Mutations in a minibinder against an ABC transporter domain-containing protein

The starting design is a helical, 67-residue minibinder that rests mainly on its first two helices against the target, an ABC transporter domain-containing protein. All structures and binding effects described here are computed predictions, not measurements.

Target sequence: MKKILEVKQLNKKYAMDGNKTYHMLKNINLEIYEGEFISVMGPSGSGKSTLLYNISGMDQMSSGSVKVDSKEITCMKEEVLAKLRLSEMGFIFQQSNLLRNLNLFDNIVLPAYLAKVESRKIINKRALELMKKTGISQIATNNITEASGGELQRVSICRALINKPNIIFADEPTGALNLKATEEVMDILANINRMGTTILLVTHDVKVAAKTERVLFMVDGEIVSEIQMGKYRNDDLKVREEQLLKWLTVLGF

Starting design: SDWEQVVEKAIDLAFKIARQTNRPKHILKTAANYFLGLAAVALGDDEEGKKRVYEVFEEVFKVIDNH

Predicted complex (target, then binder):
Amino acid sequence: MKKILEVKQLNKKYAMDGNKTYHMLKNINLEIYEGEFISVMGPSGSGKSTLLYNISGMDQMSSGSVKVDSKEITCMKEEVLAKLRLSEMGFIFQQSNLLRNLNLFDNIVLPAYLAKVESRKIINKRALELMKKTGISQIATNNITEASGGELQRVSICRALINKPNIIFADEPTGALNLKATEEVMDILANINRMGTTILLVTHDVKVAAKTERVLFMVDGEIVSEIQMGKYRNDDLKVREEQLLKWLTVLGF
Amino acid sequence: SDWEQVVEKAIDLAFKIARQTNRPKHILKTAANYFLGLAAVALGDDEEGKKRVYEVFEEVFKVIDNH
């Protein structure tokens, strides 16, 4: 099995008032294999989002190393990292973060148009296929004010997929959504993962983590435990939620 | 140009992100950095425009730091 992400001795420190430093990530080691669907859980302040942004190159680590698809990104210059993130990574934020004066379709194609490796005809066809798979074909020409929060998040998922990334990073991708929209968005992500896309997400929600195959738990800047859930099937969610809750109880959370 | 509106909108979004006070500063910086990076890529070979975008990075980070 191919390693898509390899994290070795990752540390992140922040300067505090005066001469103090805060050690947010403490000697993290992590391997992610192609096609995995992984979540990171933990209490507020545990380092979950900091981990995600350091391993994607969106934030600079203090020490350690990160390889993405066998490429060492640790010492890459920002200009190189920006191109790598554009072509090889997808990003889903808690807020959809769409450009307000572009319609929904234009928001989706933008990373591919900027990459300049394919014709617009090919890109446009792929964007429409993604919108169909995520159930938003009917609103392609709408402005962002003409869509629900759940529909906007589906647009951001299509945007994350348009360049066929090796891995998707998602920071609380359903955190601003109601229960029904959360279930729909997570089923979309699970289907994308079944088709072969590696996904790493951060969540506090047991129902979200229960749809992932591998759950990491963070406390005080460390990965303290891991549970293997196996690939999600439509008919086993309650069993998976119960298993995950029992695991969290053992951990004291 | 085709990309002038993209550059403007990405910069506007970066500032909108930067003005949020409901998330840690480093999270705001990394999200804002993503969209400023899109603006820089959109400018292509326009080195003077890229220099301006990198100055915008500093302005955006100042907004976040002043929370």
């Amino acid at each position: 099995m191919k390693k898509i992400l390899e994290v070795k001795q990752l540390n992140k420190k922040y300067a505090m008032d005066g001469n103090k430093t805060y050690h947010m990530l403490k000697n993290i080691n992590l391997e992610i294999y192609e096609g995995e669907f992984i979540s990171v859980m933990g209490p507020s302040g545990s380092g979950k989002s900091t981990l995600l942004y350091n391993i994607s190159g969106m934030d600079q680590m203090s020490s350690g190393s990160v390889k993405v698809d066998s490429k060492e990104i640790t010492c890459m210059k920002e200009e190189v990292l920006a191109k790598l993130r554009l072509s090889e990574m997808g990003f889903i934020f808690q807020q959809s973060n769409l450009l307000r004066n572009l319609n929904l379709f234009d928001n989706i194609v933008l990373p591919a148009y900027l990459a300049k490796v394919e014709s617009r005809k090919i890109i446009n066809k792929r964007a429409l296929e993604l919108m169909k798979k995520t159930g938003i074909s009917q609103i392609a020409t709408n402005n962002i004010t003409e869509a629900s929060g759940g529909e906007l998040q589906r647009v951001s998922i299509c945007r994350a997929l348009i360049n066929k990334p090796n891995i998707i990073f998602a920071d609380e991708p359903t955190g601003a959504l109601n229960l029904k929209a959360t279930e729909e968005v997570m089923d979309i992500l699970a289907n994308i993962n079944r088709m072969g896309t590696t996904i790493l997400l951060v969540t506090h929600d047991v129902k979200v983590a229960a749809k992932t195959e591998r759950v990491l738990f963070m406390v005080d800047g460390e990965i303290v435990s891991e549970i293997q859930m196996g690939k999600y099937r439509n008919d086993d969610l309650k069993v998976r939620e119960e298993q995950l809750l029992k695991w969290l109880t053992v951990l004291g959370f | 140009s085709d990309w002038e509106q993209v550059v403007e909108k990405a910069i506007d979004l970066a500032f909108k992100i930067a003005r949020q006070t409901n998330r840690p500063k480093h999270i705001l910086k990394t999200a804002a950095n993503y969209f400023l990076g899109l603006a820089a890529v959109a400018l292509g070979d326009d080195e003077e425009g890229k220099k301006r975008v990198y100055e915008v990075f500093e302005e955006v980070f100042k907004v976040i730091d002043n929370h």

Along binder helix 1, Trp3, Val6, Lys9 and Leu13 cover a target surface that includes Leu99, Asn101, Leu110 and Leu114. On helix 2, Ile27 and Thr30 meet target Tyr53, while Ala31, Tyr34 and Phe35 gather around target Phe93.

For the first trial, A10K with K16D, the predicted binding verdict is unfavorable. Binder Ala10 originally grazes target Leu99, and Lys16 lies near the like-charged target Arg100. Aspartate should relieve that repulsion, but the variant cannot be placed reliably on the target, perhaps because the new lysine brings a charge to a nonpolar surface.

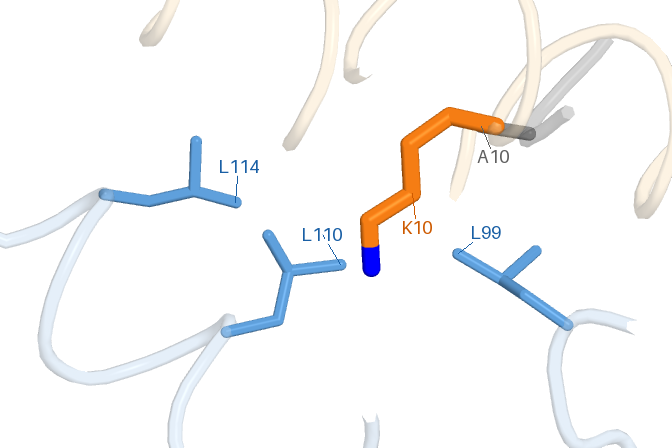
A10K near target Leu99, Leu110 and Leu114, with the old side chain gray, the new one orange and target residues blue. Each close-up shows one of several predicted models, with close polar atoms joined by dashes; some don't hold up in repeat predictions, and the text doesn't count them.

With A10Q alone on the binder, predicted binding is down against the starting design. Alanine's light contact with target Leu99 gives way to an uncertain binding mode, suggesting that even an uncharged polar group suits this spot poorly.

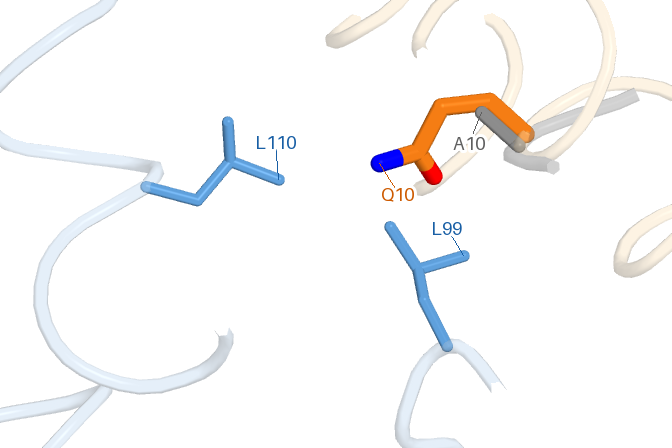
A10Q beside target Leu99 and Leu110.

Swapped into the starting design, T30V does not appreciably alter modeled binding and is not kept. Valine, similar in size to threonine, retains the packing against target Tyr53 and Met58 and adds Asp59. The threonine hydroxyl appears dispensable.

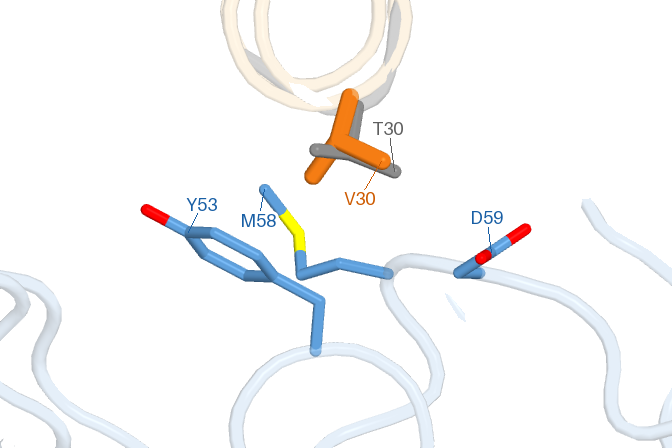
T30V with target Tyr53, Met58 and Asp59.

For K16R with I27M, the computed verdict is strongly favorable, and this becomes the best design so far. Binder Arg16 lies against target Arg100 despite their shared charge, as flat guanidinium groups can. Flexible Met27 trades isoleucine's contact with target Tyr53 for Gln94, Asp171 and Glu172. Elsewhere, binder Asn33 gains a hydrogen bond to the backbone of target Met58. Neither mutation is tested alone, so the credit belongs to the pair.

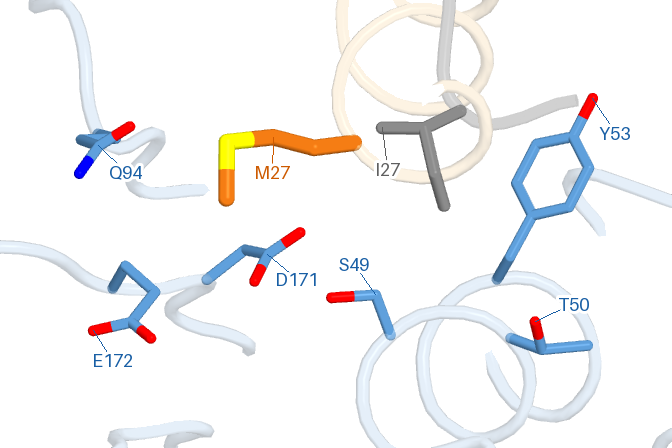
I27M among target Tyr53, Gln94, Asp171 and Glu172.

With M27R and N33D on the binder, predicted binding is sharply down against the best design so far. The pair replaces both Met27, which packs near target Asp171, and Asn33, which hydrogen-bonds to target Met58 and Arg85. The new charges look complementary to the target, yet no dependable complex emerges, leaving the loss unexplained.

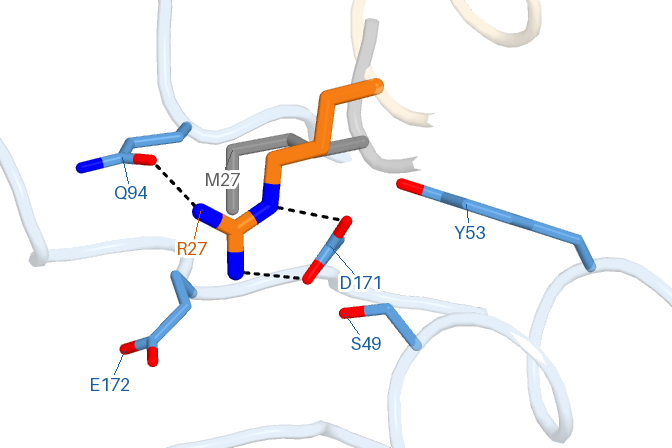
M27R near target Gln94, Asp171 and Glu172.

Swapped into the best design so far, K29L and K50R severely impair modeled binding. Beforehand, binder Lys29 leans on target Tyr53, and Lys50 on helix 3 forms a salt bridge with target Glu79. Leucine and arginine could in principle fill those roles, but the variant's placement is too uncertain to show what changes.

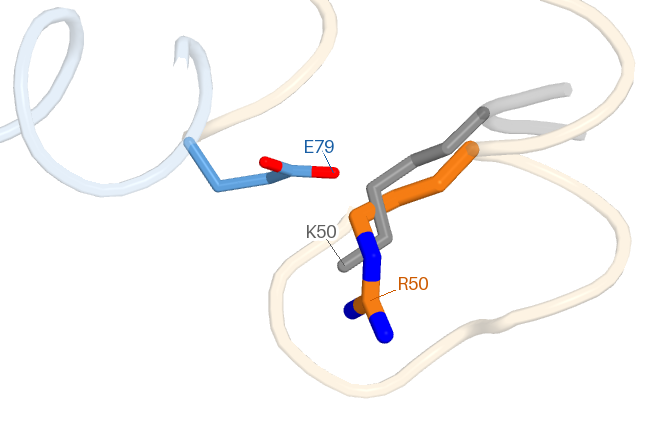
K50R opposite target Glu79.

For A10Y, the predicted verdict is strongly favorable, and the mutation is carried forward. Where alanine only brushes target Leu99, tyrosine packs against Leu99, Leu110 and Leu114. Its ring probably covers nonpolar surface that alanine leaves open and that glutamine and lysine match poorly. Binder Arg16 also gains a hydrogen bond to the backbone of target Leu98.

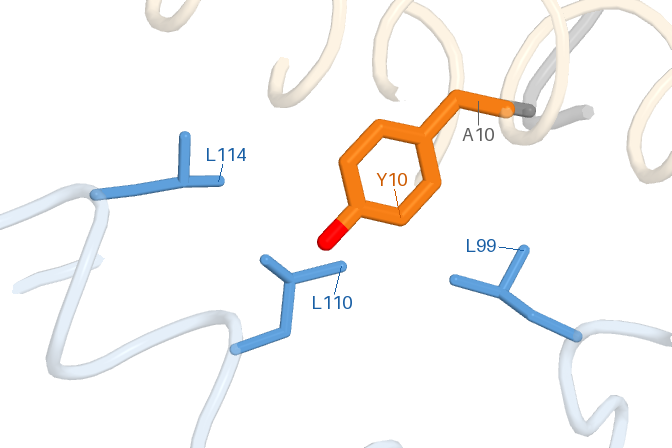
A10Y with target Leu99, Leu110 and Leu114.

With L28M on binder helix 2, computed binding is about flat, and leucine stays. Neither side chain touches the target consistently, which fits the lack of effect.

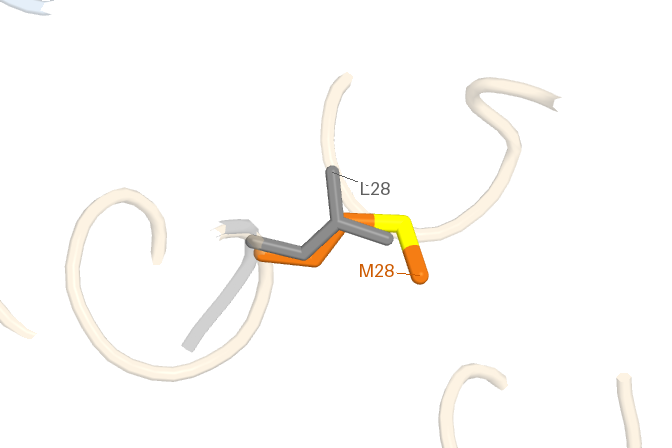
L28M, with no target residue near enough to draw.

Introduced into the best design so far, A31W leaves predicted binding essentially unaltered and is not adopted. Alanine touches target Phe93, whereas tryptophan also reaches Gln94 and Gln95 and hydrogen-bonds to Tyr53. Binder Met27 loses its contact with target Gln94, however, which may offset the gain.

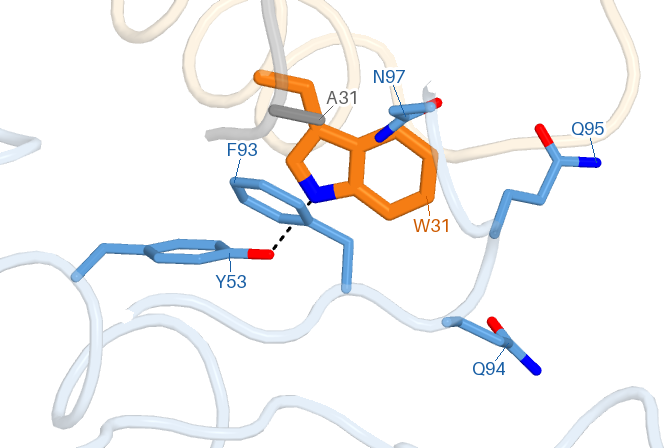
A31W among target Tyr53, Phe93, Gln94 and Gln95.

For Y34L on helix 2, the modeled verdict is strongly unfavorable. Leucine meets the same target residues as tyrosine, Met58, Phe91 and Phe93, so the contacts alone do not explain the drop. A broad aromatic ring may fit against the phenylalanines more closely than a smaller, branched side chain.

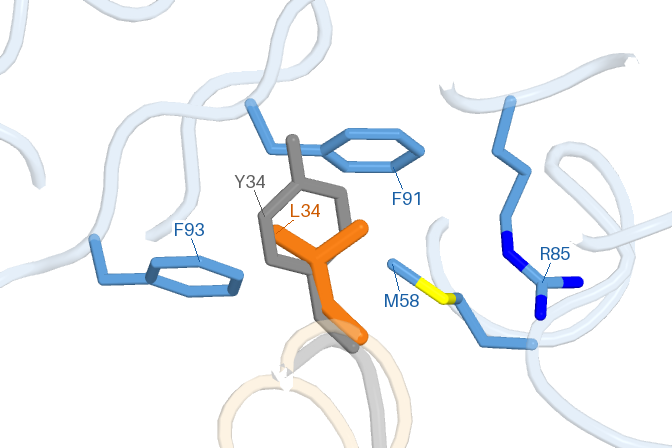
Y34L beside target Met58, Arg85, Phe91 and Phe93.

With D12F and L13S on binder helix 1, expected binding is far below that of the best design so far. Asp12 only skims target Arg100, while Leu13 packs against target Asn97 and Leu99. The variant has no reliable docking position. Losing leucine's nonpolar bulk is a plausible cause, although the phenylalanine may contribute.

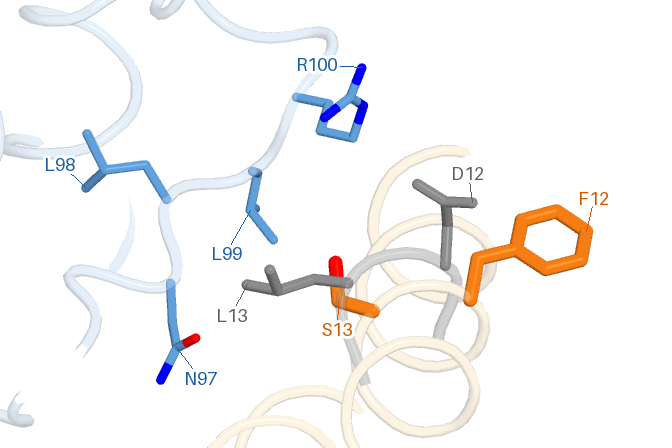
L13S and D12F near target Asn97, Leu98, Leu99 and Arg100.

Swapped in together, L13I and M27F greatly impair predicted binding. Binder Ile13 keeps leucine's contacts with target Asn97 and Leu99 and adds Leu98, while position 27 shifts from target Gln94 to Ser49, Tyr53 and Asp171. Binder Phe35 loses touch with target Arg159. The stiffer side chains may disturb the overall fit, but their effects cannot be separated.

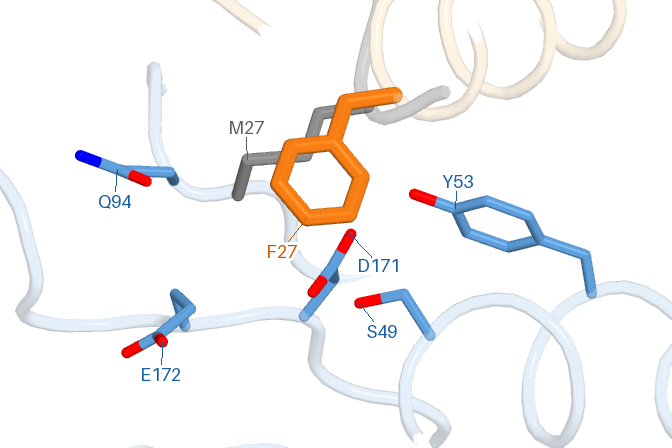
M27F among target Ser49, Tyr53, Gln94 and Asp171.

For F35H, the computed verdict is unfavorable. Binder Phe35 sits against target Phe93, Asn97 and Arg159, all of which histidine scarcely reaches. The smaller, more polar ring seems to fill this site less well.

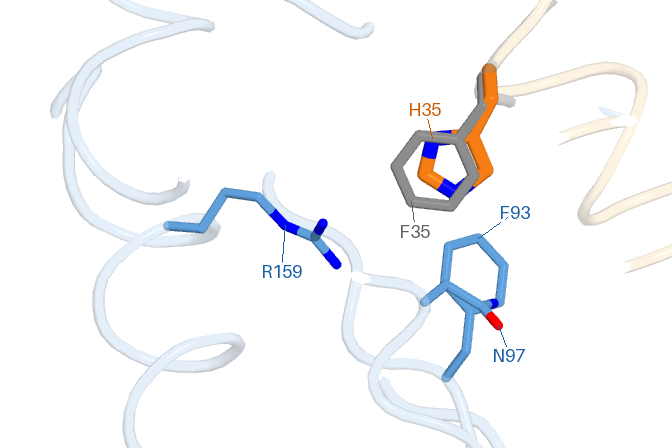
F35H with target Phe93, Asn97 and Arg159.

With A31I and F57R on the binder, predicted binding is up, and both are carried forward. Ile31 keeps alanine's contact with target Phe93 and adds Tyr53. On helix 3, Phe57 grazes target Glu78, whereas Arg57 has no lasting target partner. Binder Arg23, in the loop before helix 2, gains a hydrogen bond to target Ser49 and a salt bridge with Asp171. A compact nonpolar group between the target's aromatic rings could explain the gain, but neither mutation is isolated.

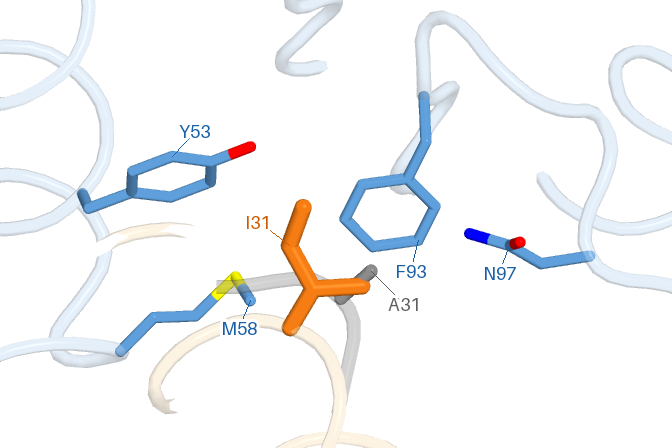
A31I near target Tyr53, Met58, Phe93 and Asn97.

Swapped into the best design so far, A42K and K50M impair modeled binding. Binder Lys42 presses on target Leu114, which alanine hardly meets, but binder Trp3 loses its packing against target Tyr113 and Leu114. Met50 also gives up the salt bridge with target Glu79. Either loss could outweigh the new contact.

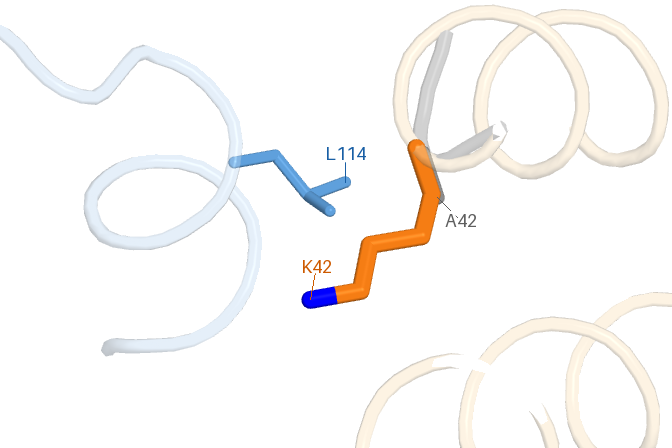
A42K beside target Leu114.

For Q20H with F35L, the predicted verdict is unfavorable. In the binder's loop, Gln20 packs against target Gln95 and hydrogen-bonds to Asn97, while binder Phe35 meets target Phe93, Asn97 and Arg159. Neither replacement holds a steady contact, so both may share in the loss.

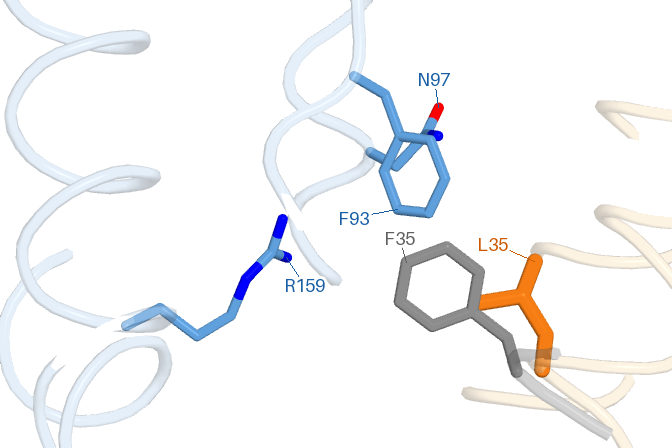
F35L near target Phe93, Asn97 and Arg159.

The best design overall carries A10Y, K16R, I27M, A31I and F57R. It is predicted to bind far better than the starting design, and its interface is modeled with confidence.

Final design: SDWEQVVEKYIDLAFRIARQTNRPKHMLKTIANYFLGLAAVALGDDEEGKKRVYEVREEVFKVIDNH

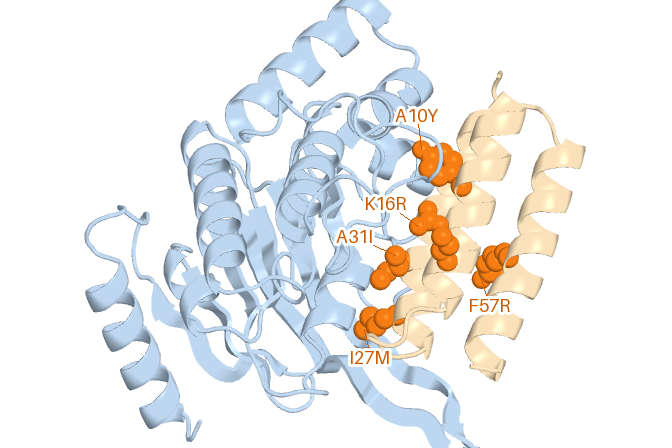
The final complex, with the target pale blue, the binder pale orange and side chains that differ from the start as orange spheres.

The predictions favor a binder that covers two largely nonpolar patches on this target. At target Leu99, Leu110 and Leu114, they favor a large ring such as tyrosine at binder position 10, flanked by Trp3, Val6 and Leu13. At target Tyr53, Met58, Phe91 and Phe93, they favor the binder's aromatic Tyr34 and Phe35. Evidence from paired mutations also supports a compact isoleucine at 31, a flexible methionine at 27 and arginine at 16. Around these patches, the best model keeps polar links from binder Gln20, Arg23 and Lys50 to target Asn97, Asp171 and Glu79, respectively.

The predictions argue against flexible polar side chains at binder position 10 and smaller replacements at 34 or 35, and more tentatively against changing Leu13, Met27 or Lys50. Additional contacts alone do not ensure better predicted binding, so a new side chain is best judged together with the contacts its neighbors keep or lose.